# Reading a minibinder's interface with SixA

How can a small protein fit a surface that mixes clustered charges with exposed nonpolar side chains? This site on the bacterial phosphohistidine phosphatase SixA offers arginines, a lysine and an aspartate alongside a tryptophan, prolines and methionines. Any polar group that a binder covers gives up water and needs a suitable partner in return.

The structures and effects described here are all computed predictions, judged at the binding interface, and none is a measurement.

The target sequence: MKNLYLTRHAKSSWGNPGLADIDRPLNGRGKKAAPLMGKLIVDRGENPELLISSPANRAFSTAKEFAKEMGCAETNIIVNRAIYGAGAQQLLNLVQDVDDLYNSIMLFGHNPTFTSFGNMVSGENIMNIVTCGVVRIDFEFSSWKNIDFNSGRMIYYEYPKKYTDTQ

The starting design, an 86-residue minibinder: MDDKQLKEYLVDGMDLSDALEEMSDLAERREFLRRALAEAERQVREILEAEESGNPGSYTAIERAVRIRMYRSNAAEAKKLLAELE

Predicted structure:
Amino acid sequence: MKNLYLTRHAKSSWGNPGLADIDRPLNGRGKKAAPLMGKLIVDRGENPELLISSPANRAFSTAKEFAKEMGCAETNIIVNRAIYGAGAQQLLNLVQDVDDLYNSIMLFGHNPTFTSFGNMVSGENIMNIVTCGVVRIDFEFSSWKNIDFNSGRMIYYEYPKKYTDTQ
Amino acid sequence: MDDKQLKEYLVDGMDLSDALEEMSDLAERREFLRRALAEAERQVREILEAEESGNPGSYTAIERAVRIRMYRSNAAEAKKLLAELE
């Protein structure tokens, strides 16, 4: 059994036009949503064994908040540059290359590819993974090498607005 | 926000309201929404034209459909928000 979590980065700021895209930080709502969603995973009794993030500031900052809630050291977050700007095939290759010692992994990345990839591996038709949304997909395999498109089962799609008051 | 940043916003964001919160000037908000609408519609047209010419690039059909759906959602939101500023 392999568990894959796809987490789209939390909301980011657009208020500093001098920053390169990769450097844009989380905004105030993103800083609140990330620990909320990290806590949600812990409250479900789930513990992704490996956190892998895009190098983009907004993705890595989201991963740091999840790690904090999970009691995982920030230095254990793997930064993988391939996630930044990836297509679905590149994400599949990345997941297939994960060490089988790990049975559960969480990726932090970007749309539209995370929505496409989640649908392609699970056969579902989610319209959109919102910022800081988390999709869990399970595969009945003993090796990451065996996962492929249409080979997983989507367990859930969780997002901040399900768990906050609409303010 | 320059044109390159706008393209990245539409790829990465689905909620134009967040960008508006960083703008206090009504004319700036209107211009942003007009540009976002035009860019979203342009992106859909480019994807469809590339498909029609037999040169859809490296994305799969599913990936292209998701992109079209997201840009159309951005365009609809921009139209709604522009109407609300009138």

Each step mutates the binder, beginning from the best design so far, and is compared with that design.

## 1. D12→Q

Binder D12, in helix 1, forms salt bridges with target R24 and R58 and hydrogen-bonds to target H9, while its backbone bonds to target R8. Suppose D12→Q is present. Does this make a poorer binder?

No, a better one is predicted, and the mutation is kept. Q12 retains the backbone bond, loses H9 and hydrogen-bonds to target D21, R24 and R58. Binder M14 gains contact with target H9, while binder M70 loses target N111 and T115. A neutral amide both donates and accepts hydrogen bonds, which probably suits a pocket containing both charges.

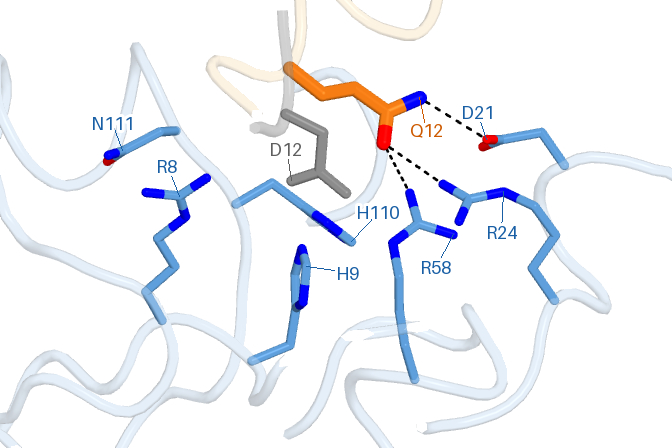
D12→Q is shown among target R8, H9, D21, R24 and R58, with the old side chain gray, the new one orange and target residues blue. These views use one predicted model apiece and draw its polar contacts as dashes; only those that persist from model to model count as bonds in the text.

## 2. V11→A

Binder V11, in helix 1, only grazes target N111 and P112. If we introduce V11→A, does binding go down?

No, predicted binding goes up, and A11 carries forward. Alanine brushes the same residues, so the contacts do not explain the gain. Its greater preference for helices may contribute.

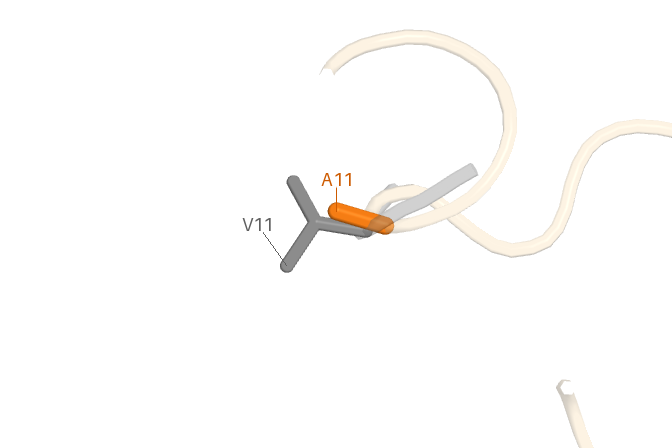
V11→A is shown with no target residue near enough to draw.

## 3. S53→A + R67→H

Binder S53, in helix 3, has no lasting target contact, and R67, in helix 4, rests against target P112. Does S53→A + R67→H improve or worsen binding?

It worsens predicted binding, and both mutations are dropped. A53 makes no steady contact, and H67 still meets P112. This step alone cannot assign the loss to either.

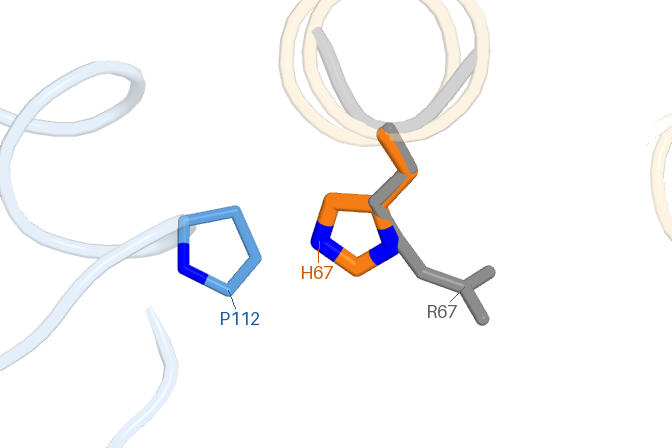
R67→H is shown beside target P112.

## 4. R69→V

Binder R69, in helix 4, lies against target M127 and hydrogen-bonds to target N125 and the I126 backbone. Does R69→V weaken or strengthen the binder's grip?

Neither: the modelled grip is essentially unchanged, and R69 stays. Valine keeps the M127 contact without the hydrogen bonds. Those bonds may add little, perhaps because water can replace them.

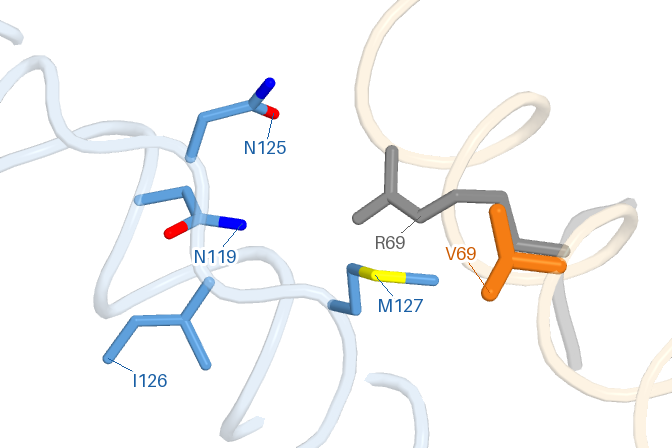
R69→V is shown with target N119, N125, I126 and M127.

## 5. M14→V + A19→I

Binder M14, in the loop after helix 1, touches target W14, while A19, in helix 2, has no regular target partner. True or false: with M14→V + A19→I, the binder no longer binds as well as the best design so far?

False; it is predicted to bind better, and both mutations are kept. V14 and I19 both meet W14, although binder E22 loses its hydrogen bonds to the target backbone at W14 and G15. Fuller nonpolar cover of the tryptophan ring is a plausible reason, but neither mutation is tested alone.

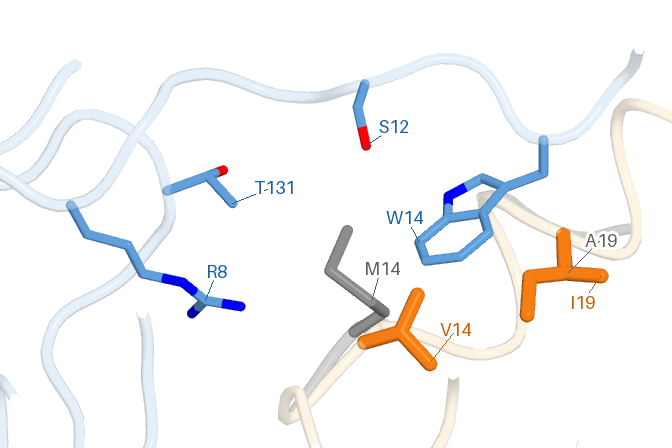
M14→V + A19→I is shown with target R8, S12, W14 and T131.

## 6. Y9→V

Binder Y9, in helix 1, also leans on target W14. In what direction, if any, does Y9→V move binding?

Predicted binding stays put, so Y9 remains. V9 still touches W14, and binder Q5, E8 and Q12 now reach it as E22 loses it. Hydrogen bonds from Q5 to the target P17 backbone and from Q12 to target R58 disappear. The gains and losses may cancel.

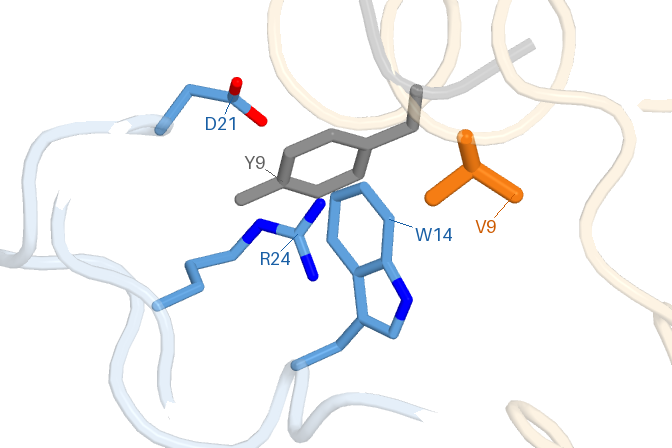
Y9→V is shown with target W14, D21 and R24.

## 7. I19→W

Binder I19 sits against target W14 from helix 2. Suppose I19→W is present. Does the design become a poorer binder?

Yes, a far poorer one in the prediction, and I19 stays. W19 still touches W14, so the contacts leave the loss unexplained. A large, rigid ring may fit awkwardly in space that suits isoleucine.

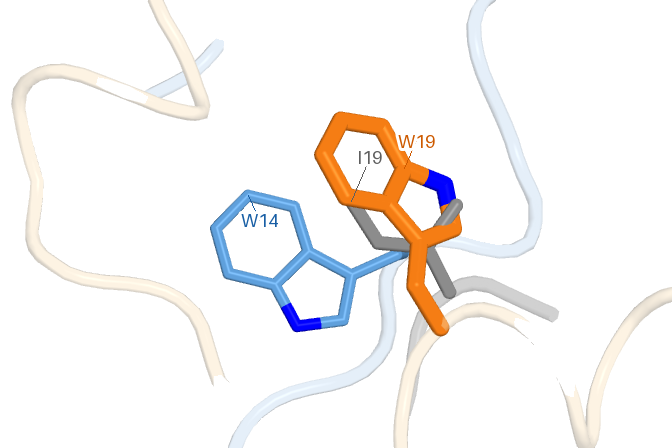
I19→W is shown next to target W14.

## 8. Q12→L + V66→A

Binder Q12 hydrogen-bonds to target D21, R24 and R58, and through its backbone to R8. Binder V66, in helix 4, contacts target T115 and S116. If we introduce Q12→L + V66→A, does binding go down?

Yes, predicted binding drops steeply, and the pair is discarded. The variant cannot be placed reliably on the target, so its contacts are unknown. Leucine's side chain cannot hydrogen-bond and alanine offers less packing surface; either could matter.

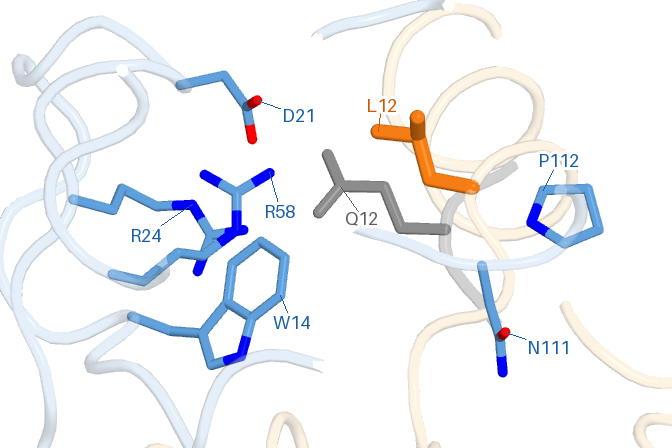
Q12→L is shown with target W14, D21, R24, R58, N111 and P112.

## 9. R67→H

Binder R67 lies along target P112, and this time binder S53 is left alone. Does R67→H by itself improve or worsen binding?

It worsens computed binding, so R67 stays. Histidine still touches P112, but may cover it less well than arginine's long, flexible chain. This mutation could therefore account for the loss in step 3.

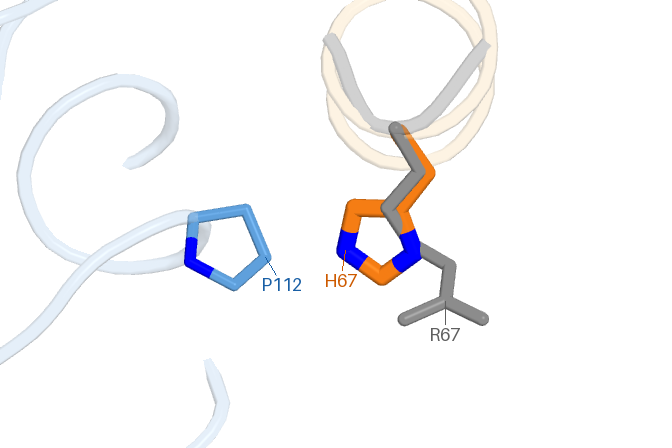
The lone mutation R67→H is shown with target P112.

## 10. Y9→T + R69→P

Binder Y9 touches target W14, while binder R69 meets target M127 and bonds to the I126 backbone. Does Y9→T + R69→P weaken or strengthen the grip?

It greatly weakens the predicted grip, and neither mutation is kept. T9 and P69 retain the packing, and binder I62 gains target S116. However, binder Q5, Q12 and E63 lose hydrogen bonds to target P17, R58 and A88, respectively. Since valine is tolerated at both positions, proline distorting helix 4 is the likelier cause, though threonine may contribute.

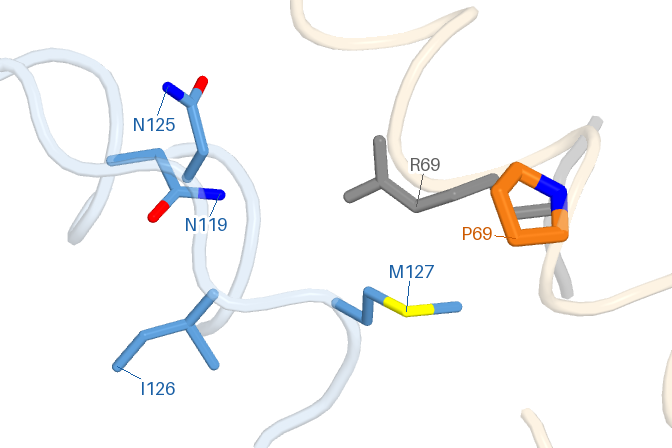
R69→P is shown with target N119, N125, I126 and M127.

## 11. G13→D + R72→Q

Binder G13, in the loop after helix 1, hydrogen-bonds through its backbone to target R8. Binder R72, in helix 4, has no persistent target contact. True or false: with G13→D + R72→Q, binding falls short of the best design so far?

False; binding is predicted to improve, and both mutations carry forward. D13 keeps the backbone bond and nestles against target R8 and N111, forming a salt bridge with the first and a hydrogen bond with the second. Q72 finds no steady partner. The contacts point toward D13, although its effect is not isolated.

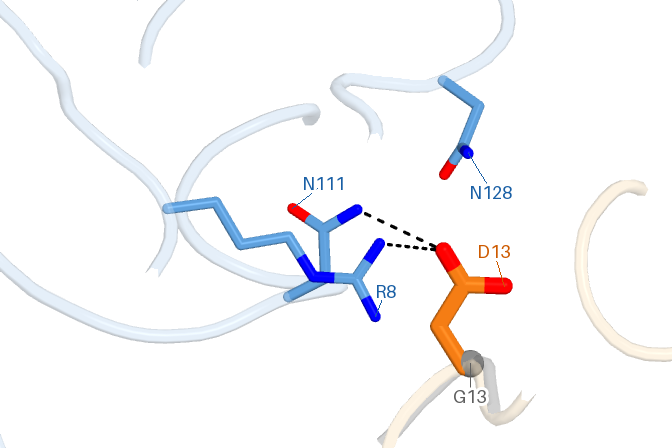
G13→D is shown with target R8, N111 and N128.

## 12. E21→N

Binder E21, in helix 2, forms a salt bridge with target R29. In what direction, if any, does E21→N move binding?

Sharply downward in the prediction, so E21 stays. The shorter, neutral N21 holds no lasting contact. Far along the chain, binder E63, V66 and R69 lose contacts with target M120, S116 and N125, respectively. The salt bridge may help seat the whole binder.

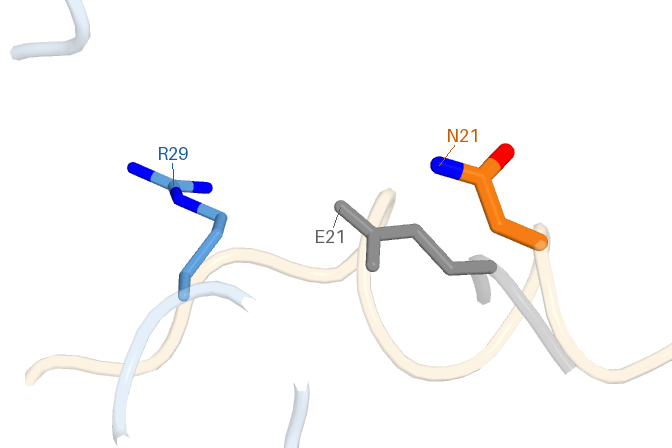
E21→N is shown near target R29.

## 13. Y9→V + I19→L

Binder Y9 and I19 both rest on target W14. Suppose Y9→V + I19→L is present. Is the result a poorer binder?

Yes, a much poorer one is predicted, and the pair is dropped. Both new residues touch W14, but binder Q12, E63 and R69 lose contacts with target R58, M120 and I126, respectively. Y9→V is neutral in step 6, on an earlier design, so suspicion falls on leucine's different branching or on the combination.

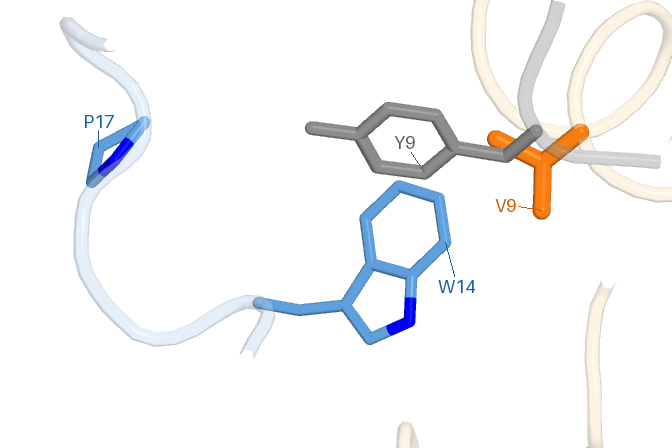
Y9→V is shown with target W14 and P17.

## 14. Q12→D + E21→W

The side chain of binder Q12 bonds to target D21, R24 and R58, and binder E21 pairs with target R29. If we introduce Q12→D + E21→W, does binding go down?

Yes, modelled binding drops a long way, and neither mutation is kept. D12 forms salt bridges with R24 and R58 but puts its negative charge near D21. W21 loses R29, and binder E63 leaves target M120. Charge repulsion and the missing R29 bridge could both contribute.

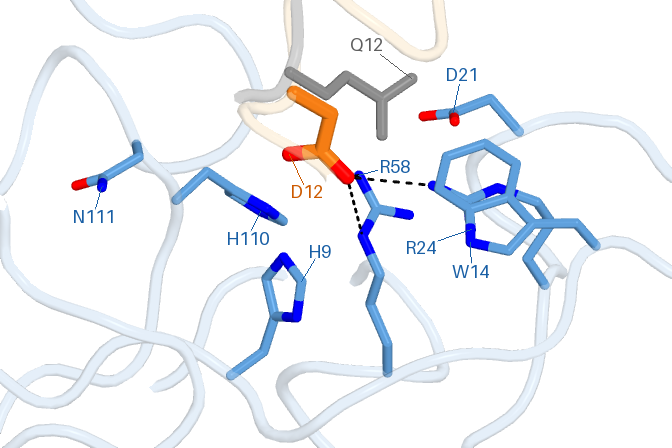
Q12→D is shown among target H9, W14, D21, R24 and R58.

## 15. Q12→D

Here binder E21 is retained, and only Q12, the partner of target D21, R24 and R58, changes. Does Q12→D improve or worsen binding?

It greatly worsens predicted binding, and Q12 stays. No trustworthy arrangement of the complex emerges, so new contacts cannot be read. The direction agrees with step 1. Repulsion from target D21, perhaps compounded by the binder's own D13, is a reasonable guess.

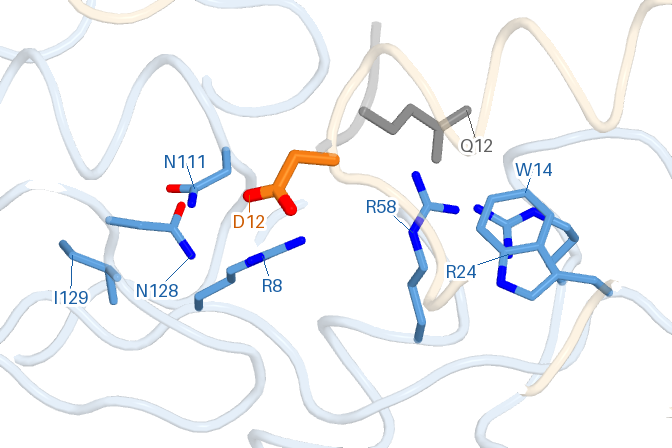
Q12→D is laid onto the earlier design's pose, with target R8, W14, R24, R58 and N111 among the residues drawn.

## 16. Y9→H + E63→I

Binder Y9 touches target W14. Binder E63, in helix 4, contacts target A88 and M120 and hydrogen-bonds to the A88 backbone. Does Y9→H + E63→I weaken or strengthen the grip?

It weakens the expected grip, and both mutations are dropped. Binder H9 keeps W14, while I63 retains only packing against A88. Binder Y59 gains target Q89 and M120, I62 gains target S116, and T60 loses M120. The added packing may not repay the lost hydrogen bond, though histidine's share is unknown.

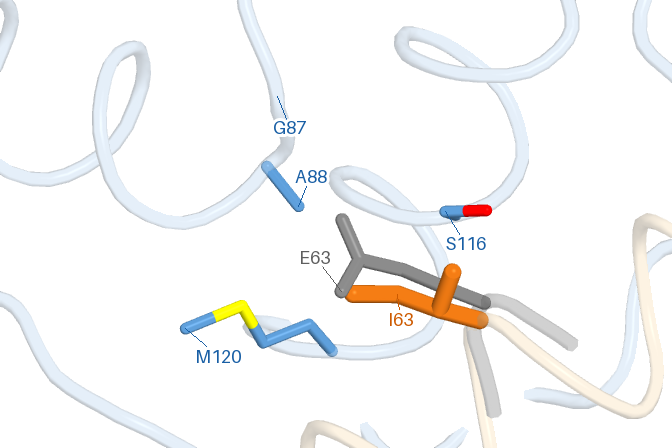
E63→I is shown with target G87, A88, S116 and M120.

## 17. Q12→N + V14→D

Binder Q12 reaches target D21, R24 and R58, and the binder's loop residue V14 lies against target W14. True or false: with Q12→N + V14→D, the binder no longer binds as well as the best design so far?

True, it is predicted to bind far less well, and the pair is discarded. N12 keeps only R58 and its backbone bond to target R8. D14 trades packing for a salt bridge with R8 and hydrogen bonds to target S12 and W14. Binder M1 and E22 gain contacts with W14, but binder E8 nears the like-charged D21 and D13 loses packing against target N111. A shortened amide and a charge beside the tryptophan are both plausible causes.

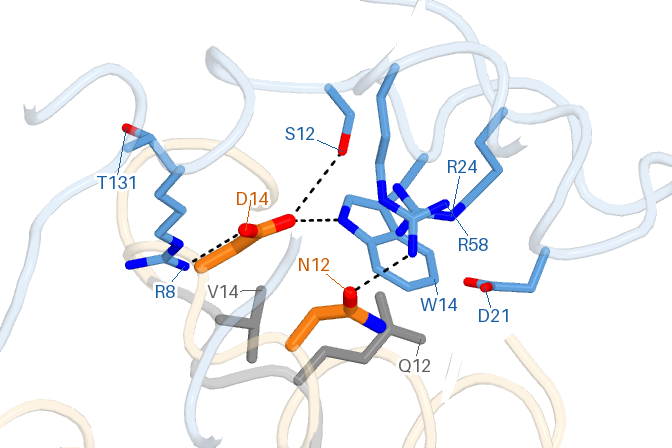
Q12→N + V14→D is shown with target R8, S12, W14, D21, R24 and R58.

## What this target wants from a binder

The best design overall comes from step 11 and carries V11→A + D12→Q + G13→D + M14→V + A19→I + R72→Q. It is predicted to bind far better than the start, and its interface is modelled with confidence.

Its sequence: MDDKQLKEYLAQDVDLSDILEEMSDLAERREFLRRALAEAERQVREILEAEESGNPGSYTAIERAVRIRMYQSNAAEAKKLLAELE

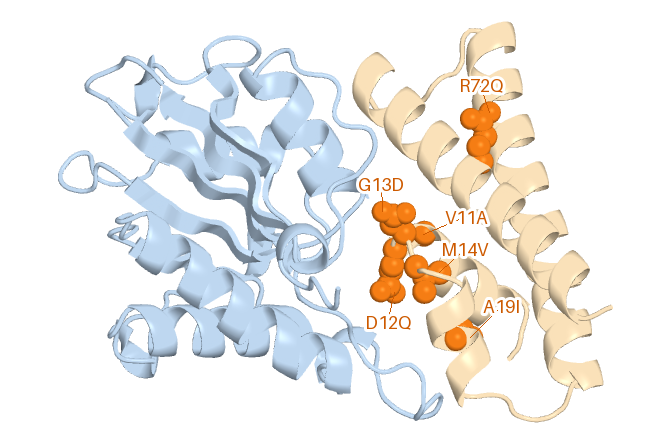
The final complex shows the target in pale blue, the binder in pale orange and the side chains that differ from the start as orange spheres.

In the mixed-charge pocket of target D21, R24 and R58, the predictions favor glutamine at binder position 12, a neutral amide long enough to reach each partner. Around that pocket they favor acidic binder residues: E21 facing target R29 and probably D13 facing target R8. Binder D15 and D18 pair with target K11, though neither is varied.

Around target W14, the predictions favor compact, branched nonpolar side chains, with binder V14 and I19 together and either tyrosine or valine at position 9. Alanine is preferred to valine at binder position 11. Along helix 4, they favor R67 against target P112 and probably E63 at the target A88 backbone, while position 69 accepts arginine or valine against target M127.

Single mutations of the binder argue against aspartate at 12, tryptophan at 19, asparagine at 21 and histidine at 67. With less certainty, because the evidence comes from pairs, the predictions also disfavor leucine or asparagine at 12, aspartate at 14, leucine at 19 and proline at 69 within helix 4.